Client: The site centres on a helix arginine of D-ribose pyranase from Chitinophaga, and the binder is an antibody Fv, numbered sequentially along each chain.

Target: MKKYFPIVVAVSLLFSCKMENPPAALISSKPVWQSQVDSLLPLLGHRNWIIIADQAFPLQSSAGMTYVNTGTSLPEAAQYVMEQLDSAHHVNPILYLDRELSFVPGGPAYRDTLQQIFKGQPVQTLLHDSVFAKLDKTAGLFKVVVLKTTTTLAYSSVFINLDCKYWNAEKEAALREAMKGQ

Starting design: VH: QVQLQESGPGLVKPSETLSLTCTVSGGSVSSNEWSWIRQPPGKGLEWIGYIFAKRDTSYNPSLKSRVTISVDTAKNQFSLNLNSVTAADTAVYYCARVLVVLRGRYVYILGMDVWGQGTPVTVSS VL: DIVMTQSPLSLPVTPGEPASMSCRSSQSLLNWLGKNKLDWYLQKPGQSPQLLIYLGSNRASGVSDRFSGSGSGTNFTLKISRVEAEDVGVYYCMQTLIDSYTFGPGTKVDIK

Predicted complex (target, then binder):
């Protein structure tokens, strides 16, 4: 198989010698769940959430919830999501973990693994019910995307709140003050 | 079996830092959750903050900008620092253990089951 | 923040008779595991607070069975089946549902 075979071959050889394999680009090794994330992320904005969930994370019927089954470990899913968020122009992640994770056997070491994936970004820890309270207020009005993973460590989910990359409270206050001068 | 004892100065000048230490005996400061609570004269209890599993802290939002809770595992102690004190910070200060247990795969927080005797702190203006 | 209220703020009692006090929260204290994240504490005169009830209805170790906690969600009750002189003090409820724990204002129990 010749990797460098331009289509020069459009020549009269079409009748004799070459059956084409699909191009390497058409035989994607990219998992379907990553393509789903790629299509969802541009639609997500300020106040949306991405949850990278352990396997037992409950399936909720709220209208704002969208589920993606990854079939991969939580660290692997987190790595991909954080890479996509790092390159995004419109949102920044705000990272939350369950505080309870620090009490679970193996939890501190797992949390250190996630810290390397987060590349030192600040991580907030909250009791699980505090995170759920934030999500409950959101899912009725704003989208929440849940990436279900195969990880079975209790309290291992990563909760990502999306914030605007180009606007903030200081800029909003300045705008409101400028509008008074109109 | 677990016993807690607060220690620190009883008098602090305004604008200075209040520093208190809680010594844990009969157990390890490295496990469970540890809280600081205060009670101004004639008033109710006010939760200041906790440190969970020697690592994670949470603070009362009204004090958050001024408070730090930390652990010294070598001395088996946890500590409170409260910056920029005023007369409003005059209170009895308590340390407490919050009992945290793992049952199966779930974490349960079962309340503040051990308290120190309390240490009075006066901030004189 | 979760706001905790208690009533009555002052409760005169007669030894030998029952007593009851209530605690309310600004939002449900029922957690994702179906537990009510509410404690009750007693502070006797001149003493540190002591845990009476955890998770809404469980008596702490060494607490008399004269004390019982009940209720769910936003409304909780502490009952003393037969008041004794040693029950004098201030009774506080506290929520531990979210990271910023909050006490109620207390119910002061005194002998009438």
């Amino acid at each position: 198989m010749k990797k460098y075979f331009p289509i020069v071959v459009a020549v009269s050889l079409l009748f004799s010698c070459k059956m084409e394999n699909p191009p390497a680009a058409l035989i994607s090794s990219k998992p379907v769940w990553q393509s789903q994330v790629d299509s969802l992320l541009p639609l997500l904005g300020h106040r949306n959430w991405i949850i990278i969930a352990d396997q037992a994370f409950p399936l909720q019927s709220s209208a704002g919830m969208t589920y993606v089954n990854t079939g991969t470990s939580l660290p692997e899913a987190a790595q991909y999501v954080m890479e996509q968020l790092d390159s995004a122009h419109h949102v920044n992640p705000i990272l939350y973990l369950d505080r309870e994770l620090s009490f679970v056997p193996g939890g501190p070491a797992y949390r250190d693994t996630l810290q390397q994936i987060f590349k030192g970004q600040p991580v907030q820890t909250l009791l699980h019910d505090s995170v759920f309270a934030k999500l409950d207020k959101t899912a009725g009005l704003f989208k929440v995307v849940v990436l279900k993973t195969t990880t079975t460590l209790a309290y291992s989910s990563v909760f990502i709140n999306l914030d605007c990359k180009y606007w903030n409270a200081e800029k909003e206050a300045a705008l409101r003050e400028a509008m008074k001068g109109q | 079996q677990v016993q807690l004892q607060e220690s620190g100065p009883g008098l602090v000048k305004p604008s200075e830092t209040l520093s208190l230490t809680c010594t844990v005996s009969g157990g390890s400061v490295s496990s469970n959750e540890w809280s600081w609570i205060r009670q101004p004269p004639g008033k109710g209890l006010e939760w200041i903050g906790y440190i969970f599993a020697k690592r994670d802290t949470s603070y009362n939002p009204s004090l958050k900008s001024r408070v730090t809770i930390s652990v010294d595992t070598a001395k088996n102690q946890f500590s409170l620092n409260l910056n920029s004190v005023t007369a409003a910070d005059t209170a009895v200060y308590y340390c407490a253990r919050v009992l945290v247990v793992l049952r199966g795969r779930y974490v349960y927080i079962l309340g503040m089951d051990v308290w120190g005797q309390g240490t009075p702190v006066t901030v004189s203006s | 923040d979760i706001v905790m209220t208690q009533s009555p703020l002052s409760l005169p009692v007669t030894p030998g008779e029952p007593a009851s006090m209530s605690c309310r929260s600004s939002q449900s204290l029922l957690n994702w595991l179906g537990k009510n994240k509410l404690d009750w504490y007693l502070q006797k005169p001149g003493q540190s607070p002591q845990l009476l009830i955890y998770l809404g209805s469980n008596r702490a170790s060494g607490v008399s069975d004269r004390f019982s906690g009940s209720g769910s969600g936003t409304n909780f009750t502490l009952k003393i089946s037969r008041v004794e002189a040693e029950d004098v003090g201030v009774y506080y409820c506290m929520q531990t549902l979210i990271d910023s724990y909050t006490f109620g204002p207390g119910t002061k129990v005194d002998i009438k």

Consultant: That arginine is the target's R99. Every structure and outcome here is computed, not measured.

Client: First come VH T57→D and VL D99→H. T57's backbone hydrogen-bonds to target R99; D99 salt-bridges R99, touches L126 and hydrogen-bonds to L127 and S130. Does binding survive intact?

Consultant: No, predicted binding weakens sharply, and no reliable pose emerges. Histidine probably cannot replace the aspartate's charge and hydrogen bonds, though T57→D may contribute.

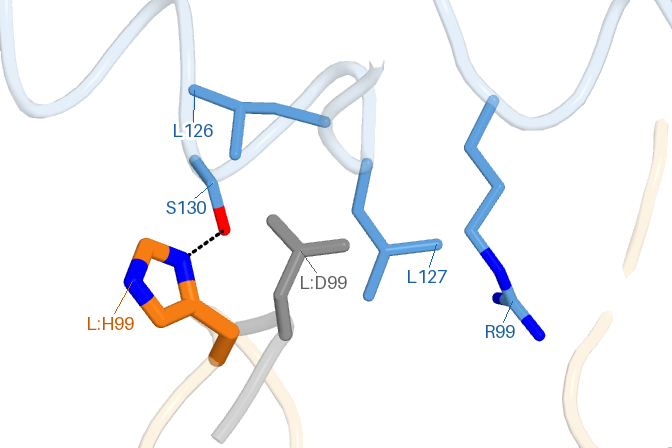
VL D99→H beside target R99, L126, L127 and S130, with the old side chain gray, the new orange and the target blue. Each close-up shows one of several predicted models, with close polar atoms joined by dashes; the description keeps to bonds found in a majority of the models.

Client: VH F52 rests against target R99 and F103, while VH R103 has no stable contact. What are F52→N and R103→E likely to do?

Consultant: Likely enhance binding, so this becomes the best design so far. N52 only grazes target S102, and E103 makes no lasting contact. However, VH E33 now lies against R99 and F103, and VH Y50 hydrogen-bonds to T125. Removing the ring may let them settle closer, but neither edit is isolated.

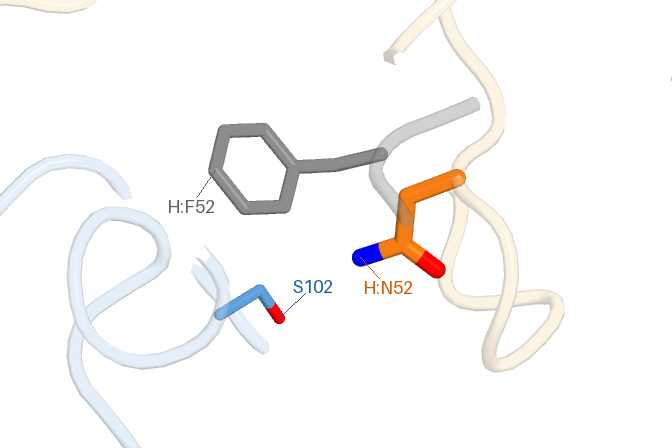
VH F52→N near target S102, with the old binder overlaid on the new pose.

Client: How does a variant with VH L102→N and VL Y101→F compare? L102 brushes target F103, and Y101 leans on L127.

Consultant: It is predicted to bind about as well as the best design so far, which stays. N102 hydrogen-bonds to F103's backbone and F101 still meets L127, so the tyrosine hydroxyl seems dispensable.

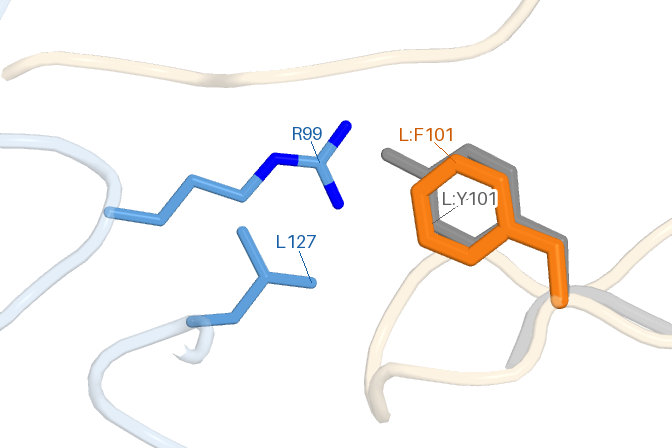
VL Y101→F with target R99 and L127.

Client: In CDR-H3, VH V98 skims target R99, and VH R105 skims A154 and Y155. Do V98→I and R105→E hurt?

Consultant: No, they help in the prediction, and both carry forward. Their own contacts remain marginal, while VH K54 comes to rest against target R111. Better loop packing or less positive charge might be responsible, but the contacts don't settle it.

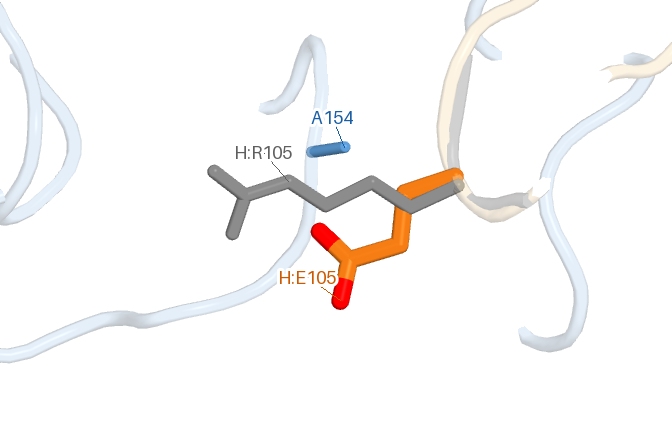
VH R105→E near target A154.

Client: VH V100 touches target F103; VH I109 touches R99, E100, F103 and L127. How does predicted affinity change with V100→M and I109→Y?

Consultant: It falls steeply. M100 keeps F103, but Y109 loses it, and VH Y50's bond to T125 disappears. Larger side chains may crowd this largely hydrophobic patch.

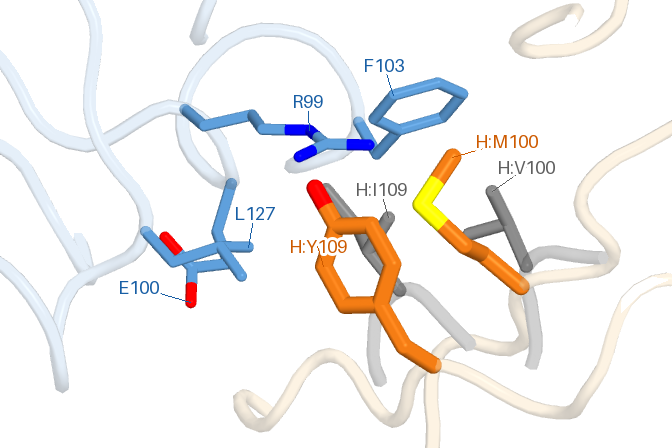
VH I109→Y and V100→M among target R99, E100, F103 and L127.

Client: VH D56 salt-bridges target R111 and touches T125. VL W32 lies against H128 and Y155, its backbone bonding to D129. Does binding survive D56→Y with W32→I?

Consultant: No, predicted binding is far weaker, without a trustworthy pose. The pair removes both a charge partner and a broad aromatic surface, and either loss could matter.

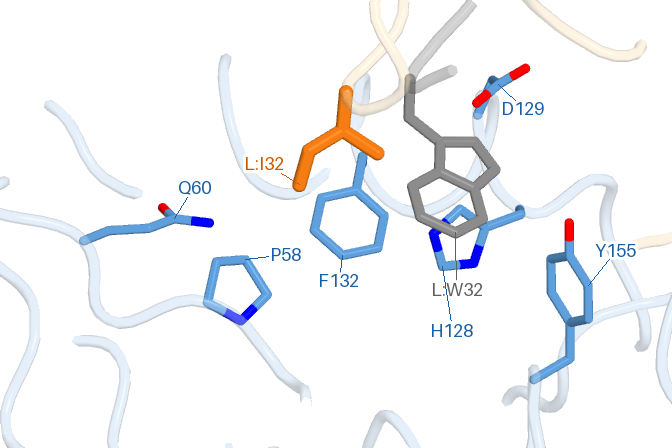
VL W32→I with target P58, Q60, H128, D129, F132 and Y155.

Client: VH Y50 sits against target R99 and hydrogen-bonds to T125. What is Y50→F likely to do, paired with VH L102→N at the edge of F103?

Consultant: Likely nothing, and neither is kept. F50 retains R99 but loses the T125 bond, while N102 again bonds to F103's backbone. The ring seems more important than its hydroxyl, unless the new bond compensates.

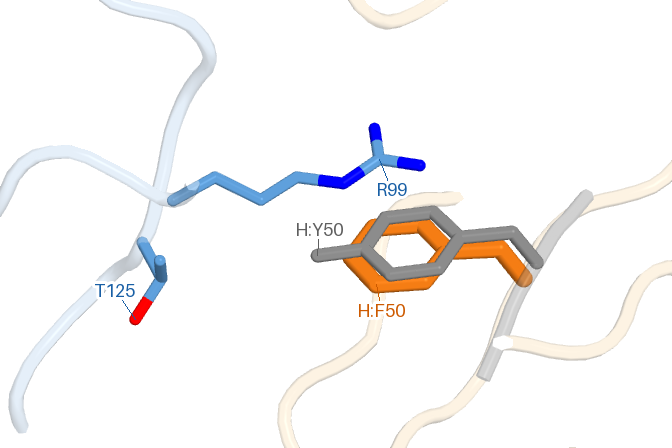
VH Y50→F beside target R99 and T125.

Client: How does VH I98→G with VH I109→N compare? I98 grazes target R99, and I109 spans R99, E100, F103 and L127.

Consultant: It is modelled as binding more weakly than the best design so far. Neither replacement holds a contact, VH E33 no longer nestles against R99, and VH Y50's hydrogen bond switches from T125 to R99. Lost hydrophobic bulk is a plausible cause, and glycine may loosen the loop.

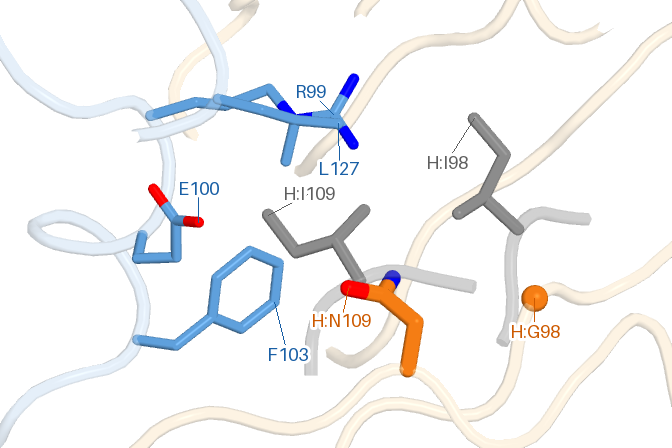
VH I109→N and I98→G with target R99, E100, F103 and L127.

Client: Do VH Y50→R and D56→W hurt? Y50 contacts target R99 and T125, and D56 contacts R111 and T125.

Consultant: Yes, predicted binding suffers badly. R50 puts positive charge beside R99. W56 spreads over R99, S102, R111 and T125 but cannot form a salt bridge. The bridges from VH K54 to D112 and VL D99 to R99 also vanish. Extra surface apparently cannot offset mismatched charge.

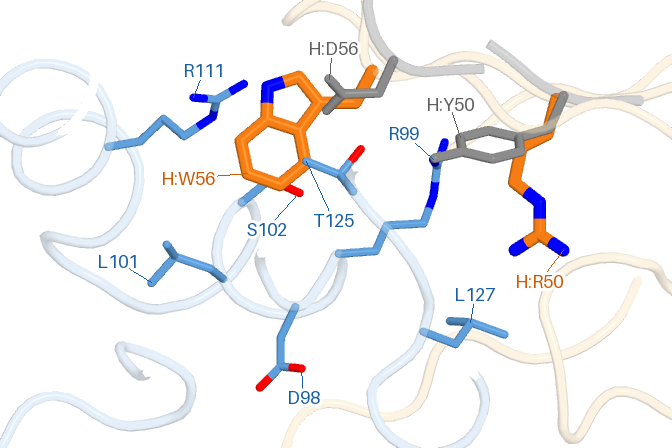
VH D56→W and Y50→R amid target D98, R99, L101, S102, R111, T125 and L127.

Client: VH E105 brushes target A154 and Y155, and VL L97 rests on D129. How does predicted affinity respond to E105→W and L97→E?

Consultant: It drops a long way. The pose shifts, neither new residue holds a contact, and VL I98 leaves S130. Glutamate may be repelled by D129, though the bulky tryptophan could also displace the binder.

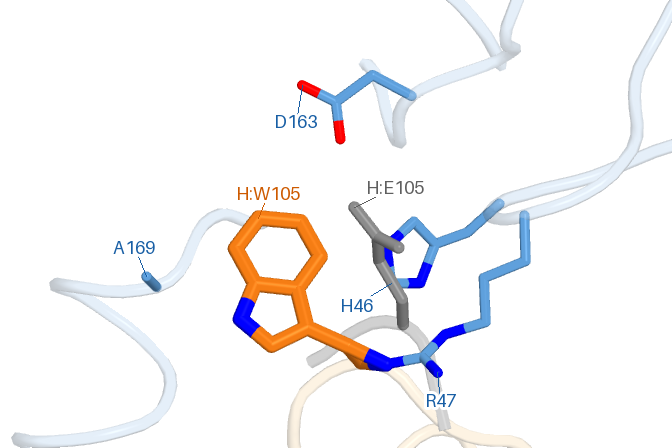
VH E105→W with target H46, R47, D163 and A169, the old binder overlaid on the new pose.

Client: VH I98 skims target R99, while VL I98 touches S130. Does binding survive VH I98→Y with VL I98→V?

Consultant: No, it weakens greatly in the prediction. Both keep those contacts, though VH K54 no longer rests on R111. The contacts hardly explain so large a fall; tyrosine might strain the base of CDR-H3.

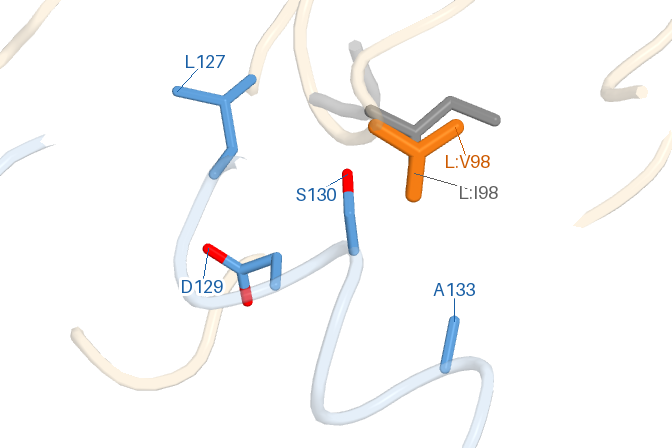
VL I98→V near target L127, D129, S130 and A133.

Client: VH N52 grazes target S102, and VL D99 engages R99, L126, L127 and S130. What are N52→W and D99→F likely to do?

Consultant: Likely diminish binding severely, with no dependable pose. Phenylalanine offers neither the aspartate's charge nor its side-chain hydrogen bonds. That echoes D99→H, although tryptophan at VH 52 could add crowding.

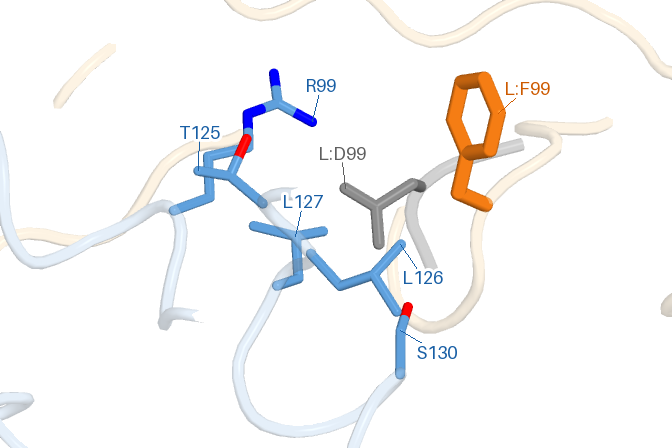
VL D99→F with target R99, T125, L126, L127 and S130, the variant overlaid on the earlier pose.

Client: VH E33 salt-bridges target R99 and touches F103; VH K54 salt-bridges D112 and touches R111. How does E33→Y with K54→Y compare?

Consultant: It is expected to bind far more weakly than the best design so far. The tyrosines preserve the packing, but both salt bridges go, as does VH Y50's bond to T125. Charge pairing probably matters beyond shape here.

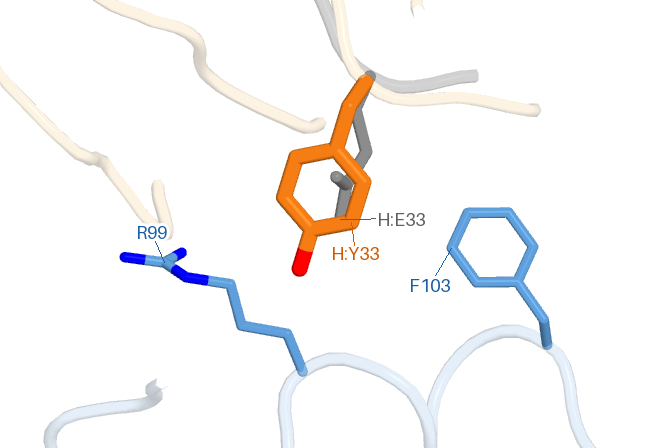
VH E33→Y beside target R99 and F103.

Client: Do VH I109→E and VL N31→R hurt? I109 meets target R99, E100, F103 and L127, and N31 only brushes D129.

Consultant: Yes, predicted binding is much worse, and no credible pose results. Glutamate would place a charge against F103 and L127 and near acidic E100, which seems unfavorable, though the arginine's share is unknown.

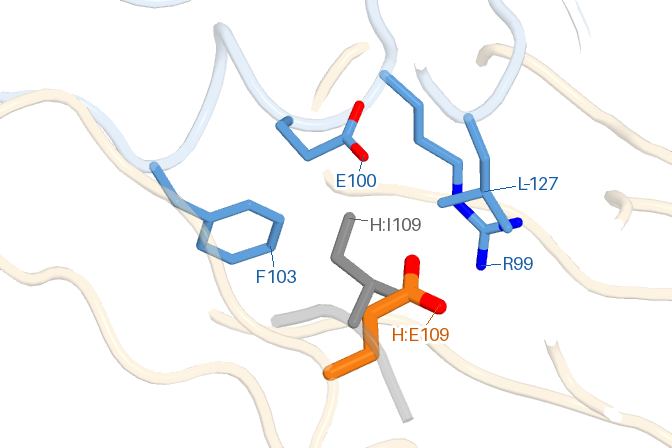
VH I109→E with target R99, E100, F103 and L127, the variant overlaid on the earlier pose.

Client: VH D56 pairs with target R111 and touches T125, while VH L102 grazes F103. What happens to predicted affinity with D56→L and L102→F?

Consultant: It falls. F102 now sits against F103, and L56 touches R111 and T125, but the salt bridge is gone, along with VH Y50's bond to T125 and VH K54's contact with R111. Every variant replacing D56 fares worse, suggesting its charge matters, though each includes another edit.

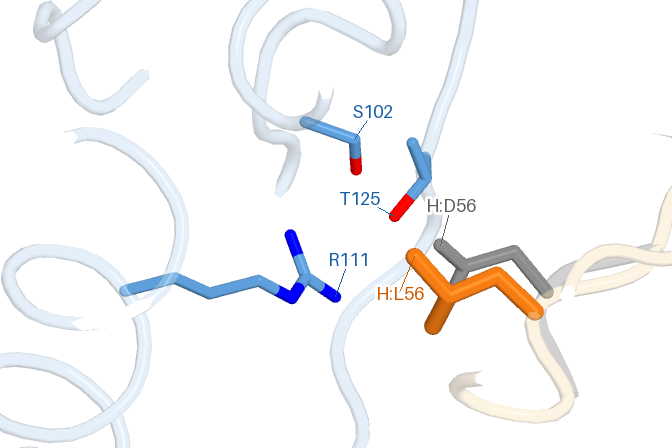
VH D56→L near target S102, R111 and T125.

Client: Which design is best overall?

Consultant: The one carrying VH F52→N, V98→I, R103→E and R105→E. It is predicted to bind far better than the start, with moderate confidence in the modelled interface.

Final design: VH: QVQLQESGPGLVKPSETLSLTCTVSGGSVSSNEWSWIRQPPGKGLEWIGYINAKRDTSYNPSLKSRVTISVDTAKNQFSLNLNSVTAADTAVYYCARILVVLEGEYVYILGMDVWGQGTPVTVSS VL: DIVMTQSPLSLPVTPGEPASMSCRSSQSLLNWLGKNKLDWYLQKPGQSPQLLIYLGSNRASGVSDRFSGSGSGTNFTLKISRVEAEDVGVYYCMQTLIDSYTFGPGTKVDIK

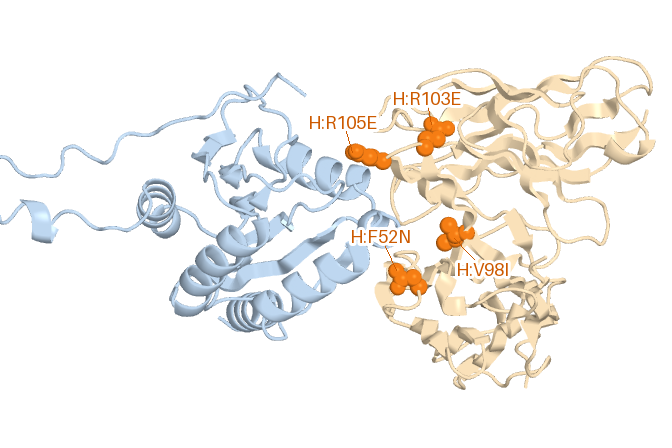
The final complex, with the target pale blue, the binder pale orange and side chains differing from the start as orange spheres.

Client: What does this target want from a binder?

Consultant: The predictions favor matched charges around a compact hydrophobic centre. Acidic VH E33 and VL D99 pair with target R99, with D99 also bonding to L127 and S130. VH D56 pairs with R111, and basic VH K54 with D112. An aromatic ring at VH 50 suits R99, while aliphatic VH V100, V107 and I109 cover F103. VL W32 lies against H128 and Y155, and VL L97 and I98 meet D129 and S130.

Since the edits come in pairs, individual roles remain inferences. The predictions argue against trading salt bridges for bulk, placing positive charge beside R99 or an acid beside D129, and making VH 109 larger or polar.